# Editing a nanobody against an MmcQ/YjbR family protein

The surface this nanobody covers runs across helices, nearby loops and the C-terminal tail of an MmcQ/YjbR family DNA-binding protein from Nakamurella leprariae. It mixes acidic side chains with leucines and arginines. Every structure and binding outcome here is predicted, not measured.

Target: MHATAARRATELLDVTRSFPFGPDTEAFKVRERIFLMTGRLTGSPILTMKCDPLQGESLRAELAVITPGHHMNKRHWISVAAGPGVTAELIDELVTDAYLLVVGALPRARRPALPDELARLVRRPGS

Starting nanobody: QVQLVESGGGLAKPGGSLRLSCVATGTTYRIKAMGWYRQAPGKDRELVAEITIFRPIDYADSVKGRFTISRDDAKNAVYLQMSDLKSEDTAVYYCNILLGGRILPDSSKGNYWGQGTRVTVSS

In silico complex, binder last:
């Protein structure tokens, strides 16, 4: 679970890694903003990442292992434990979404120079 | 395999209302971007409205204040509420949906178009 999330995060542009909360929690950042953390809850692996509030509600209703983000804003962050329905494809999707949510919230001048296809998702047409 | 089911088109009078629906089936990915485009006879296809989870909703100037795009993430659905319809709104309306996963550079897997639903506004 952690390895899948970290692999996807490092495929994205301008991602940095650090341990701002001690050695047990790794944070992944774009432009100094955290979008993903890999950690443990009671010894078990957990992912915590930024999420659209409506998609977060839908995900939590669908998958019992998805809960509001630990130590983060409960509307804008989710936590994911290992369990049924947590596939590599879902992790790739959620990590990518978390990254784009953070990038889309940056001032335009601070955004990474994304490939055109990703830039389209966060940039208004004609801008 | 992914399928888009469009509905809600038809005939309306000026000042009337219609609600278009587009539902994505055959996928475990969630919708990341969705939009409505329209094409009138003899004209190019144009953007009507686009909603993404990554930025504010965008509307064509010609429909601002009259049309509202919305989403239902549990159903993988997008809707276009059309109000105060005008004859200029007569067109075939196409749903465009970008699904999640490894969004780009694997764009062939994520971008889908509906078959179109006709909207006719006539007095």
């Amino acid at each position: 679970m952690h390895a899948t999330a970290a692999r996807r995060a490092t495929e994205l542009l301008d991602v940095t890694r650090s341990f701002p909360f001690g050695p047990d929690t790794e944070a992944f950042k774009v432009r100094e903003r955290i979008f993903l953390m890999t950690g443990r809850l009671t010894g078990s692996p957990i992912l915590t990442m930024k999420c659209d509030p409506l998609q977060g509600e839908s995900l939590r209703a669908e998958l019992a292992v998805i809960t509001p983000g630990h130590h983060m804003n409960k509307r804008h962050w989710i936590s994911v434990a290992a369990g049924p329905g947590v596939t590599a494809e879902l992790i790739d999707e959620l990590v990518t979404d978390a990254y784009l949510l953070v990038v889309g919230a940056l001032p335009r001048a601070r955004r990474p120079a994304l490939p055109d296809e990703l830039a389209r998702l966060v940039r208004r047409p004609g801008s | 395999q992914v399928q888009l089911v469009e509905s809600g088109g038809g005939l309306a009078k000026p000042g009337g209302s219609l609600r278009l629906s587009c539902v994505a089936t055959g996928t475990t990915y969630r919708i990341k971007a969705m939009g409505w485009y329209r094409q009138a006879p003899g004209k190019d296809r144009e953007l009507v409205a686009e909603i993404t989870i990554f930025r504010p909703i965008d509307y064509a100037d010609s429909v601002k204040g009259r049309f509202t795009i919305s989403r239902d993430d549990a159903k993988n659905a997008v809707y276009l509420q059309m109000s105060d319809l005008k004859s200029e709104d007569t067109a075939v309306y196409y749903c465009n949906i970008l699904l999640g996963g490894r969004i780009l550079p694997d764009s062939s897997k994520g971008n889908y178009w509906g078959q179109g639903t006709r909207v006719t506004v006539s007095s």

Numbering runs sequentially along each chain, without an antibody scheme. Each mutant is compared with the parent sequence, the best design up to that point.

## Y29→S + N111→D

The binder's Y29, in CDR1, rests against target E89, while N111 in CDR3 has no lasting contact. The takeaway: predicted binding improves, and this mutant becomes the parent sequence.

S29 gives up the contact, but D111 forms a salt bridge with target R120. Binder Y37 also gains a hydrogen bond to R120, and L47 and D58 make new contacts with the tail. Charge pairing is a plausible reason, though the edits are not separated.

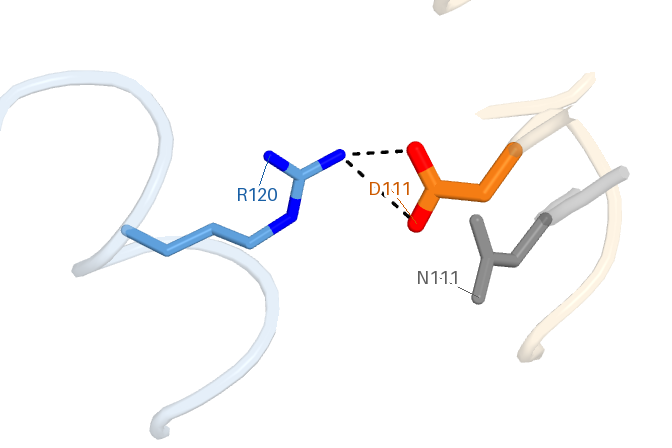
N111→D beside target R120, with the old side chain gray, the new one orange and target residues blue. These views use one predicted model apiece and draw its polar contacts as dashes; only those that persist from model to model count as bonds in the text.

## I31→S + F54→Y

The binder's I31 hydrogen-bonds through its backbone to target Q55, and F54 in CDR2 nestles against target D97, L100, L101 and L121. In this binder, the pair reduces predicted binding and is dropped.

S31 keeps the backbone bond, and Y54 keeps its neighbors while adding a hydrogen bond to D97. However, binder Y37 loses target R120. A hydroxyl may suit this leucine-rich patch poorly, or the smaller serine may loosen CDR1.

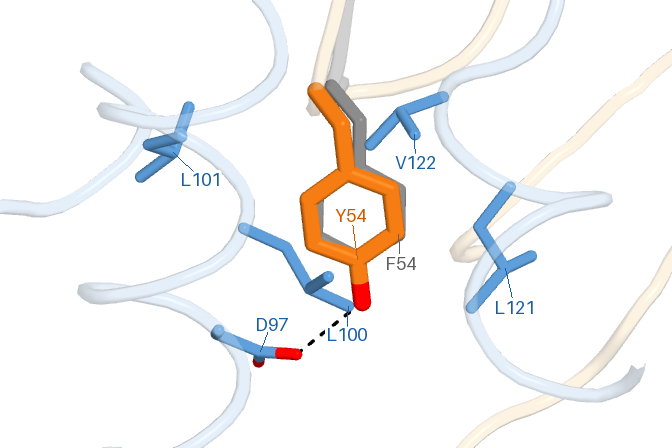
F54→Y among target D97, L100, L101, L121 and V122.

## T28→I + L104→G

Neither T28 in CDR1 nor L104 in CDR3 touches the target consistently. The predicted verdict is an improved binder, and both edits carry forward.

The new residues make no lasting contact either. Elsewhere, binder R30 gains a hydrogen bond to target Q55 and contact with S58. The loops may settle differently, but the contacts offer no direct explanation.

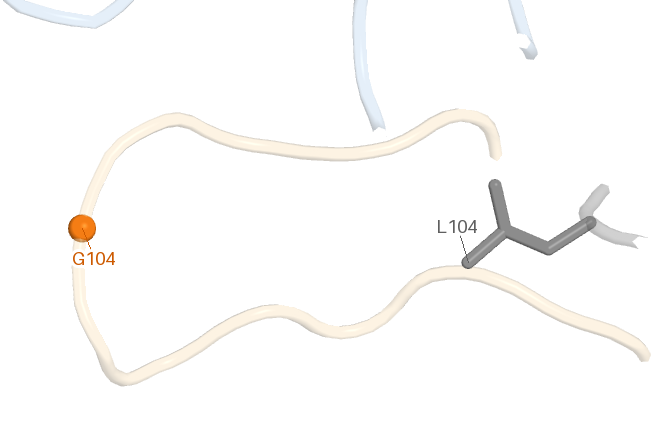
L104→G, with the old binder laid onto the new pose and no target residue close enough to draw.

## R30→M + N96→R

The binder's R30 lies along target Q55, S58 and L59, hydrogen-bonding to Q55 and forming a salt bridge with E93. Binder N96 hydrogen-bonds to target R120. The sequence containing both edits is predicted to bind far more loosely and is set aside.

M30 retains only contact with Q55. R96 puts a positive charge beside R120, which loses its links to binder Y37 and E50. Both the missing salt bridge and the repulsion could contribute.

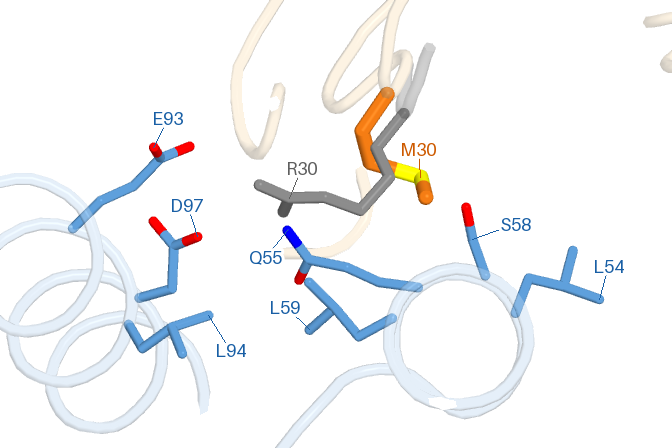
R30→M near target Q55, S58, L59 and E93.

## I53→L + R102→K

The binder's I53 sits against target D52 and Q55, while R102 only grazes target E62. Make these edits and predicted binding goes down, so the parent sequence stays.

L53 and K102 keep the same partners, but binder R30, K32 and Y37 each lose a contact. Small shape changes may spread through the loops, though the cause is unclear.

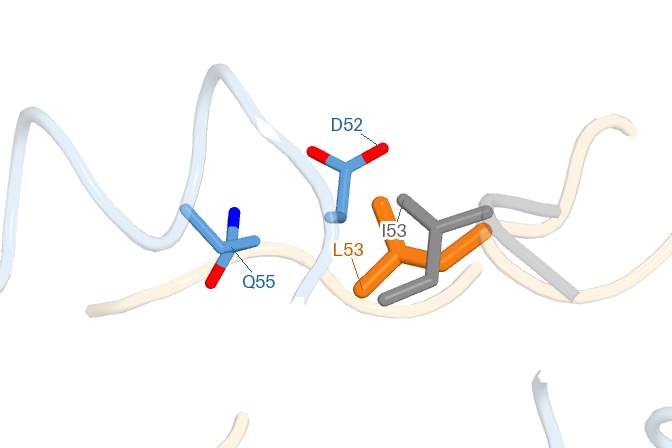
I53→L beside target D52 and Q55.

## R55→P + I103→V

The binder's R55 lies against target V122 and R123 and hydrogen-bonds to the R123 backbone. Binder I103 touches target E62 and L63, with a backbone hydrogen bond to E62. As for this pair, it is predicted to bind more loosely and is not kept.

V103 preserves its contacts and adds target G85, whereas P55 merely brushes target G104. Binder L47 also loses target P125. Proline cannot supply arginine's reach or hydrogen bond, so a weaker hold on the tail is the likelier cause.

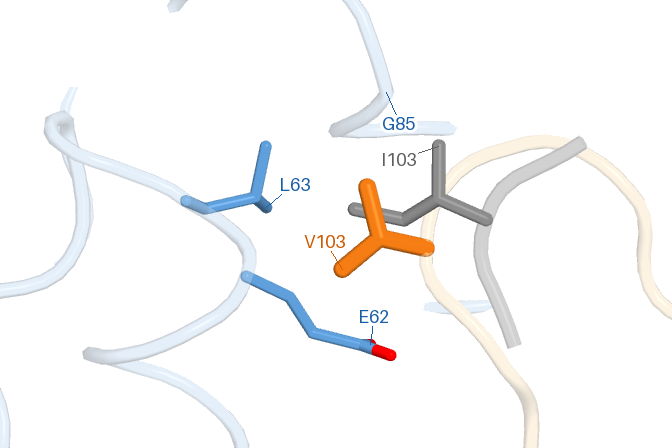
I103→V near target E62, L63 and G85.

## T52→F

The binder's T52, in CDR2, makes only glancing contact with target L121. The takeaway here: predicted binding deteriorates sharply, and the edit is rejected.

The mutant has no reliable modelled placement on the target. A lightly touching residue need not have spare room around it, and the ring probably crowds the interface or its own loop.

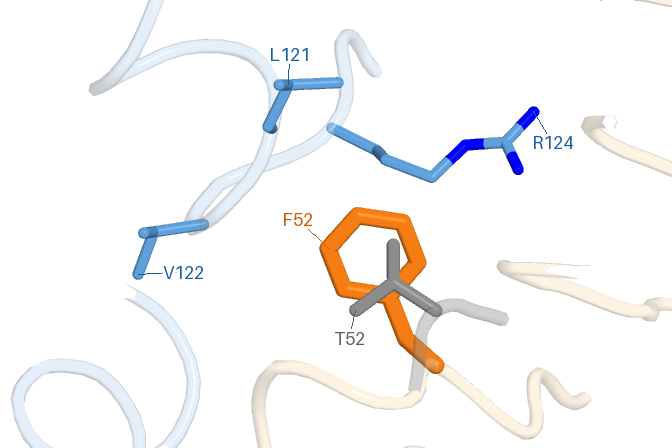
T52→F near target L121, V122 and R124.

## T52→Y + G100→D

Binder T52 skims target L121, and G100 in CDR3 skims target E93. Together, these edits greatly reduce predicted binding, and neither is kept.

Again no dependable pose emerges. Tyrosine may repeat phenylalanine's problem of bulk, while D100 would bring a negative charge toward acidic E93.

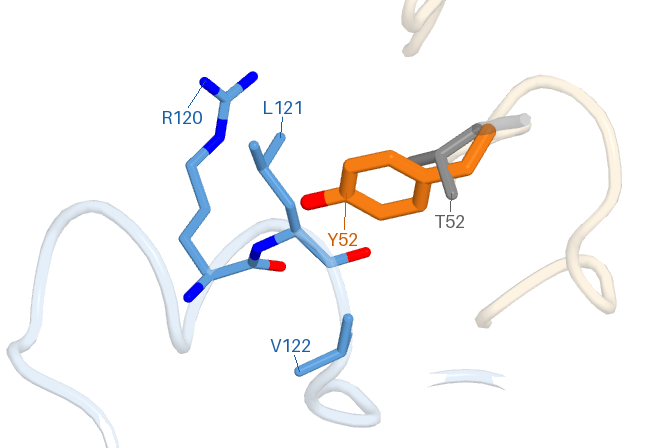
T52→Y near target R120, L121 and V122, with the mutant laid onto the earlier design's pose.

## K32→Y

The binder's K32, in CDR1, forms salt bridges with target E93 and D97. The predicted verdict is a severely impaired binder, leaving the parent sequence unchanged.

The modelled complex becomes too uncertain to read contacts from. Tyrosine is neutral and bulky, so it likely leaves these acids without their partner and may fit poorly too.

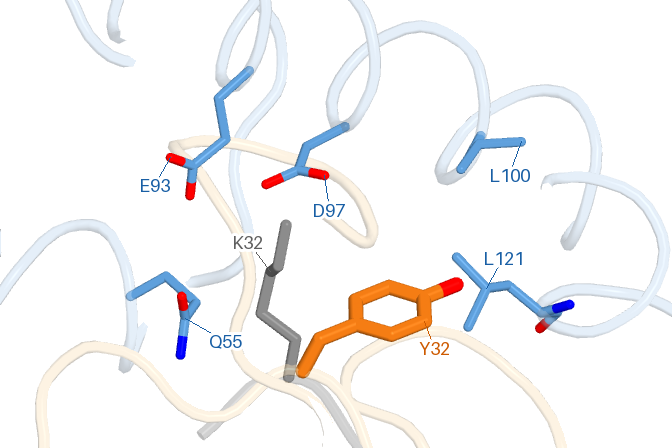
K32→Y near target Q55, E93 and D97, with the mutant laid onto the earlier design's pose.

## K109→G

The binder's K109, in CDR3, lightly touches target E89 and E93. The sequence containing this edit is predicted to bind more tightly and becomes the parent sequence.

G109 has no lasting contact. Binder A60 and D61 now reach target G126, the latter through a backbone hydrogen bond, while binder E50 loses its salt bridge to target R120. Glycine may let CDR3 relax and the binder meet more of the tail, an indirect effect at best.

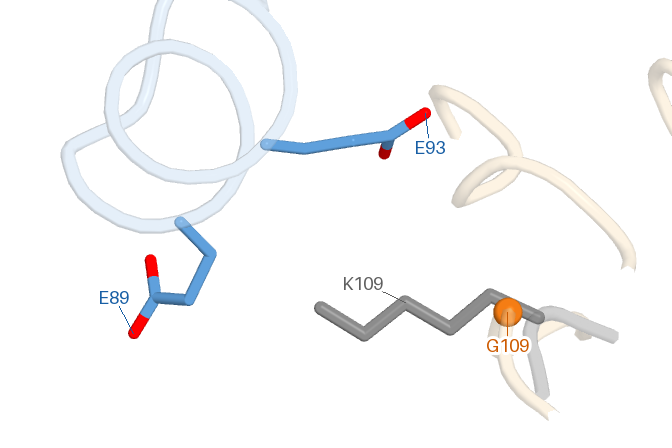
K109→G near target E89 and E93.

## I103→L

The binder's I103 now fits against target E62, L63, G85 and L90. With this edit, predicted binding goes down, so isoleucine stays.

L103 loses G85. Binder R30 also loses its hydrogen bond to target Q55, and the contacts with target G126 disappear. Since leucine is the same size, the position of the side chain's branch probably matters.

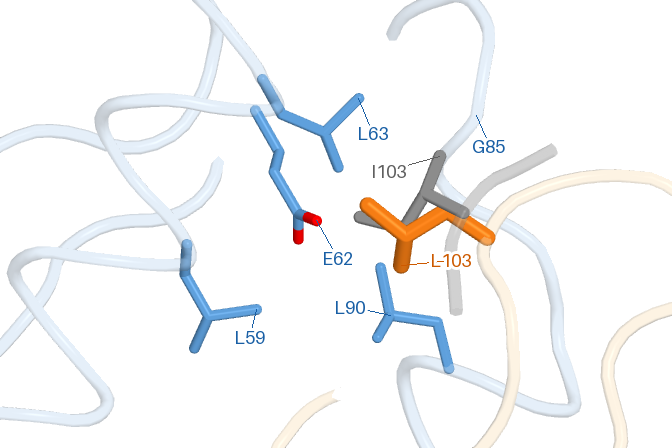
I103→L among target L59, E62, L63, G85 and L90.

## R55→Q + D111→N

The binder's R55 stretches along target V122, R123 and P125, bonding to the R123 backbone, and binder D111 pairs with target R120. This combination is predicted to bind far more loosely and is discarded.

The new glutamine touches only V122, and N111 trades the salt bridge for a hydrogen bond. Binder L47 and D58 lose tail contacts as well. Both edits plausibly loosen the hold on the target's C-terminal region.

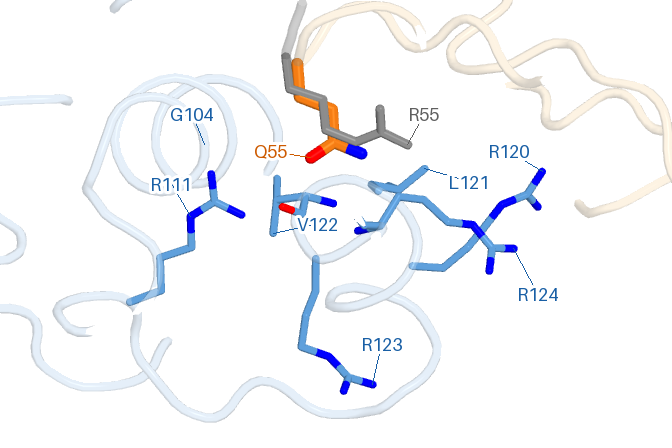
R55→Q near target R120, V122, R123 and R124.

## F54→L + Y59→F

Binder F54 occupies the patch formed by target D97, L100, L101 and L121, while binder Y59 brushes target R124 and P125. The takeaway: predicted binding deteriorates steeply, and the mutant is dropped.

No trustworthy pose is found. Leucine may fill the patch less well than a flat ring, though losing the Y59 hydroxyl could also matter.

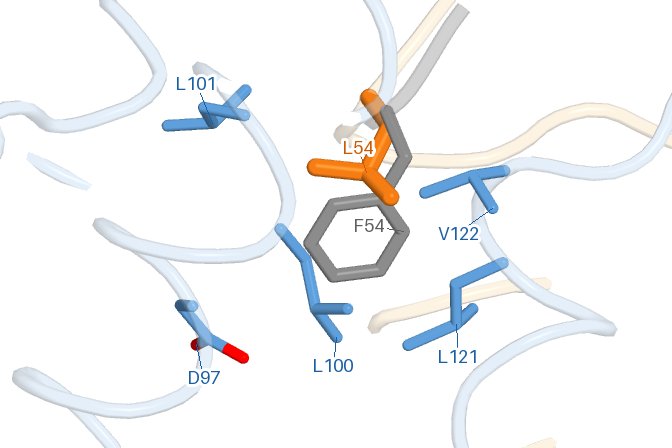
F54→L among target D97, L100, L101, L121 and V122.

## G100→F + I103→L

Binder G100 just reaches target E93, and I103 contacts target E62, L63, G85 and L90. In this binder, the pair cuts predicted binding drastically and is not adopted.

The binder's position becomes uncertain. I103→L alone is a milder setback that keeps a pose, which points to G100→F for the extra damage. This spot may need glycine's small size or backbone freedom.

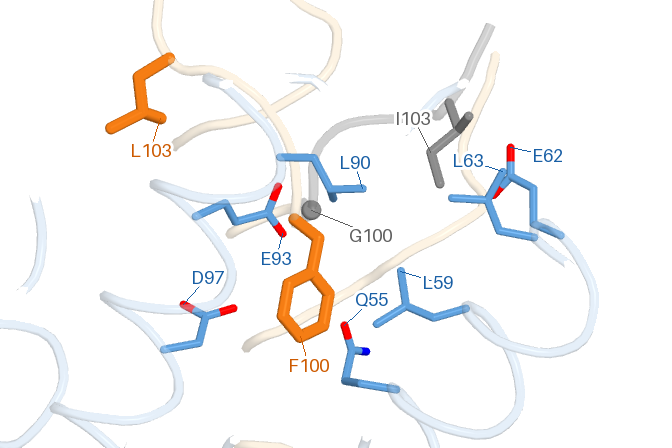
G100→F + I103→L near target E62, L63, L90 and E93, with the mutant laid onto the earlier design's pose.

## R30→Y + F54→L

Binder R30 engages target Q55, S58, L59 and E93, and binder F54 covers the leucine patch beside target D97. The predicted verdict is a badly impaired binder, so the parent sequence stands.

No convincing complex forms in the model. Tyrosine cannot replace the salt bridge, and F54→L again accompanies a lost pose, but neither edit is tested alone.

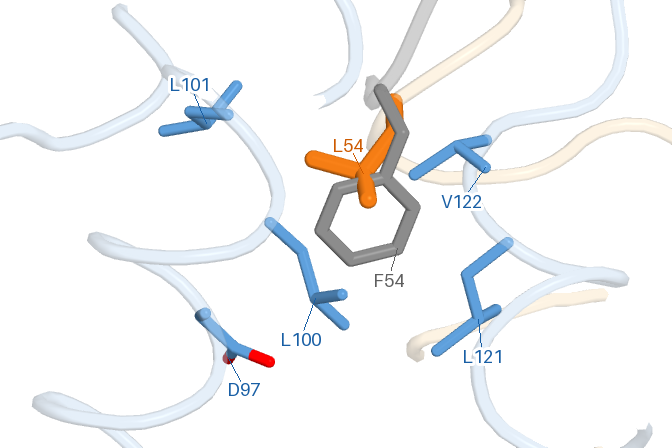
F54→L beside target D97, L100, L101, L121 and V122.

## F54→Y + L98→D

The binder's F54 and L98 both lean on target L121, with F54 also touching D97, L100 and L101. The sequence containing these edits is predicted to bind much more loosely and is rejected.

The pose is again unresolved. F54→Y keeps its contacts in an earlier mutant, so suspicion falls on D98, which would press a charge against a hydrophobic leucine.

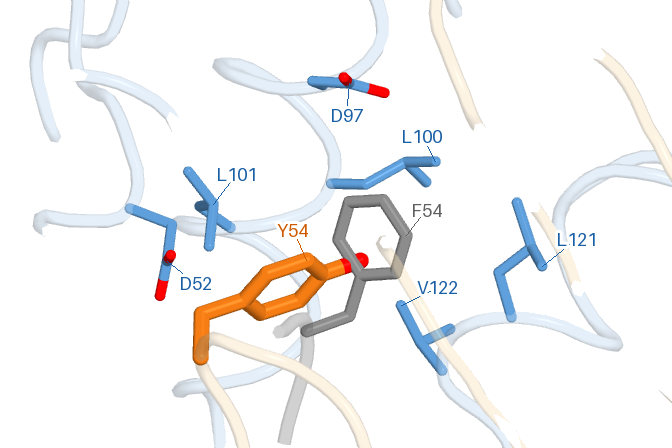
F54→Y near target D97, L100, L101 and L121, with the mutant laid onto the earlier design's pose.

## What this target wants

The best design carries T28→I + Y29→S + L104→G + K109→G + N111→D. It is predicted to bind far better than the start, with a confidently modelled interface.

Final sequence: QVQLVESGGGLAKPGGSLRLSCVATGTISRIKAMGWYRQAPGKDRELVAEITIFRPIDYADSVKGRFTISRDDAKNAVYLQMSDLKSEDTAVYYCNILLGGRIGPDSSGGDYWGQGTRVTVSS

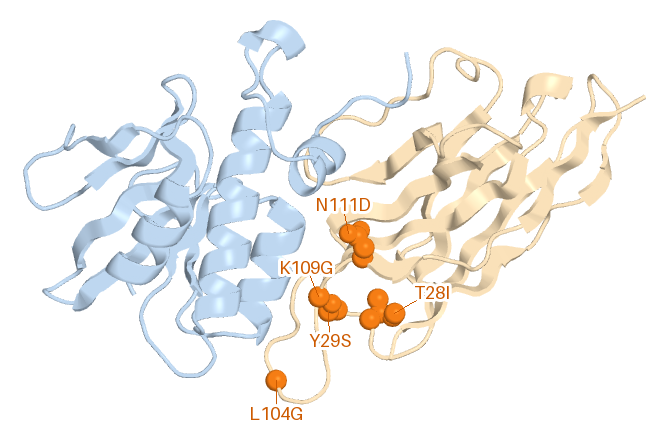
The final complex, with the target pale blue, the binder pale orange and side chains that differ from the start as orange spheres.

The predictions favor positive residues at binder R30 and K32, facing target E93 and D97. Target R120 prefers acidic or hydrogen-bonding partners, supplied by binder D111, N96 and Y37. Binder R55 follows the target's tail, supported by L47, D58, A60 and D61.

For hydrophobic contact, the models favor phenylalanine at binder position 54 and leucine at 98 around target L121, plus isoleucine at 103 against target L63 and L90. Glycine does well at binder positions 104 and 109, away from direct contact.

The predictions argue against rings at binder position 52, bulk or charge at 100, a positive charge near target R120 and an acid against target L121. Many of these lessons rest on paired edits, and the firmest come from single ones: keep the binder's K32, T52 and I103, and use glycine at 109.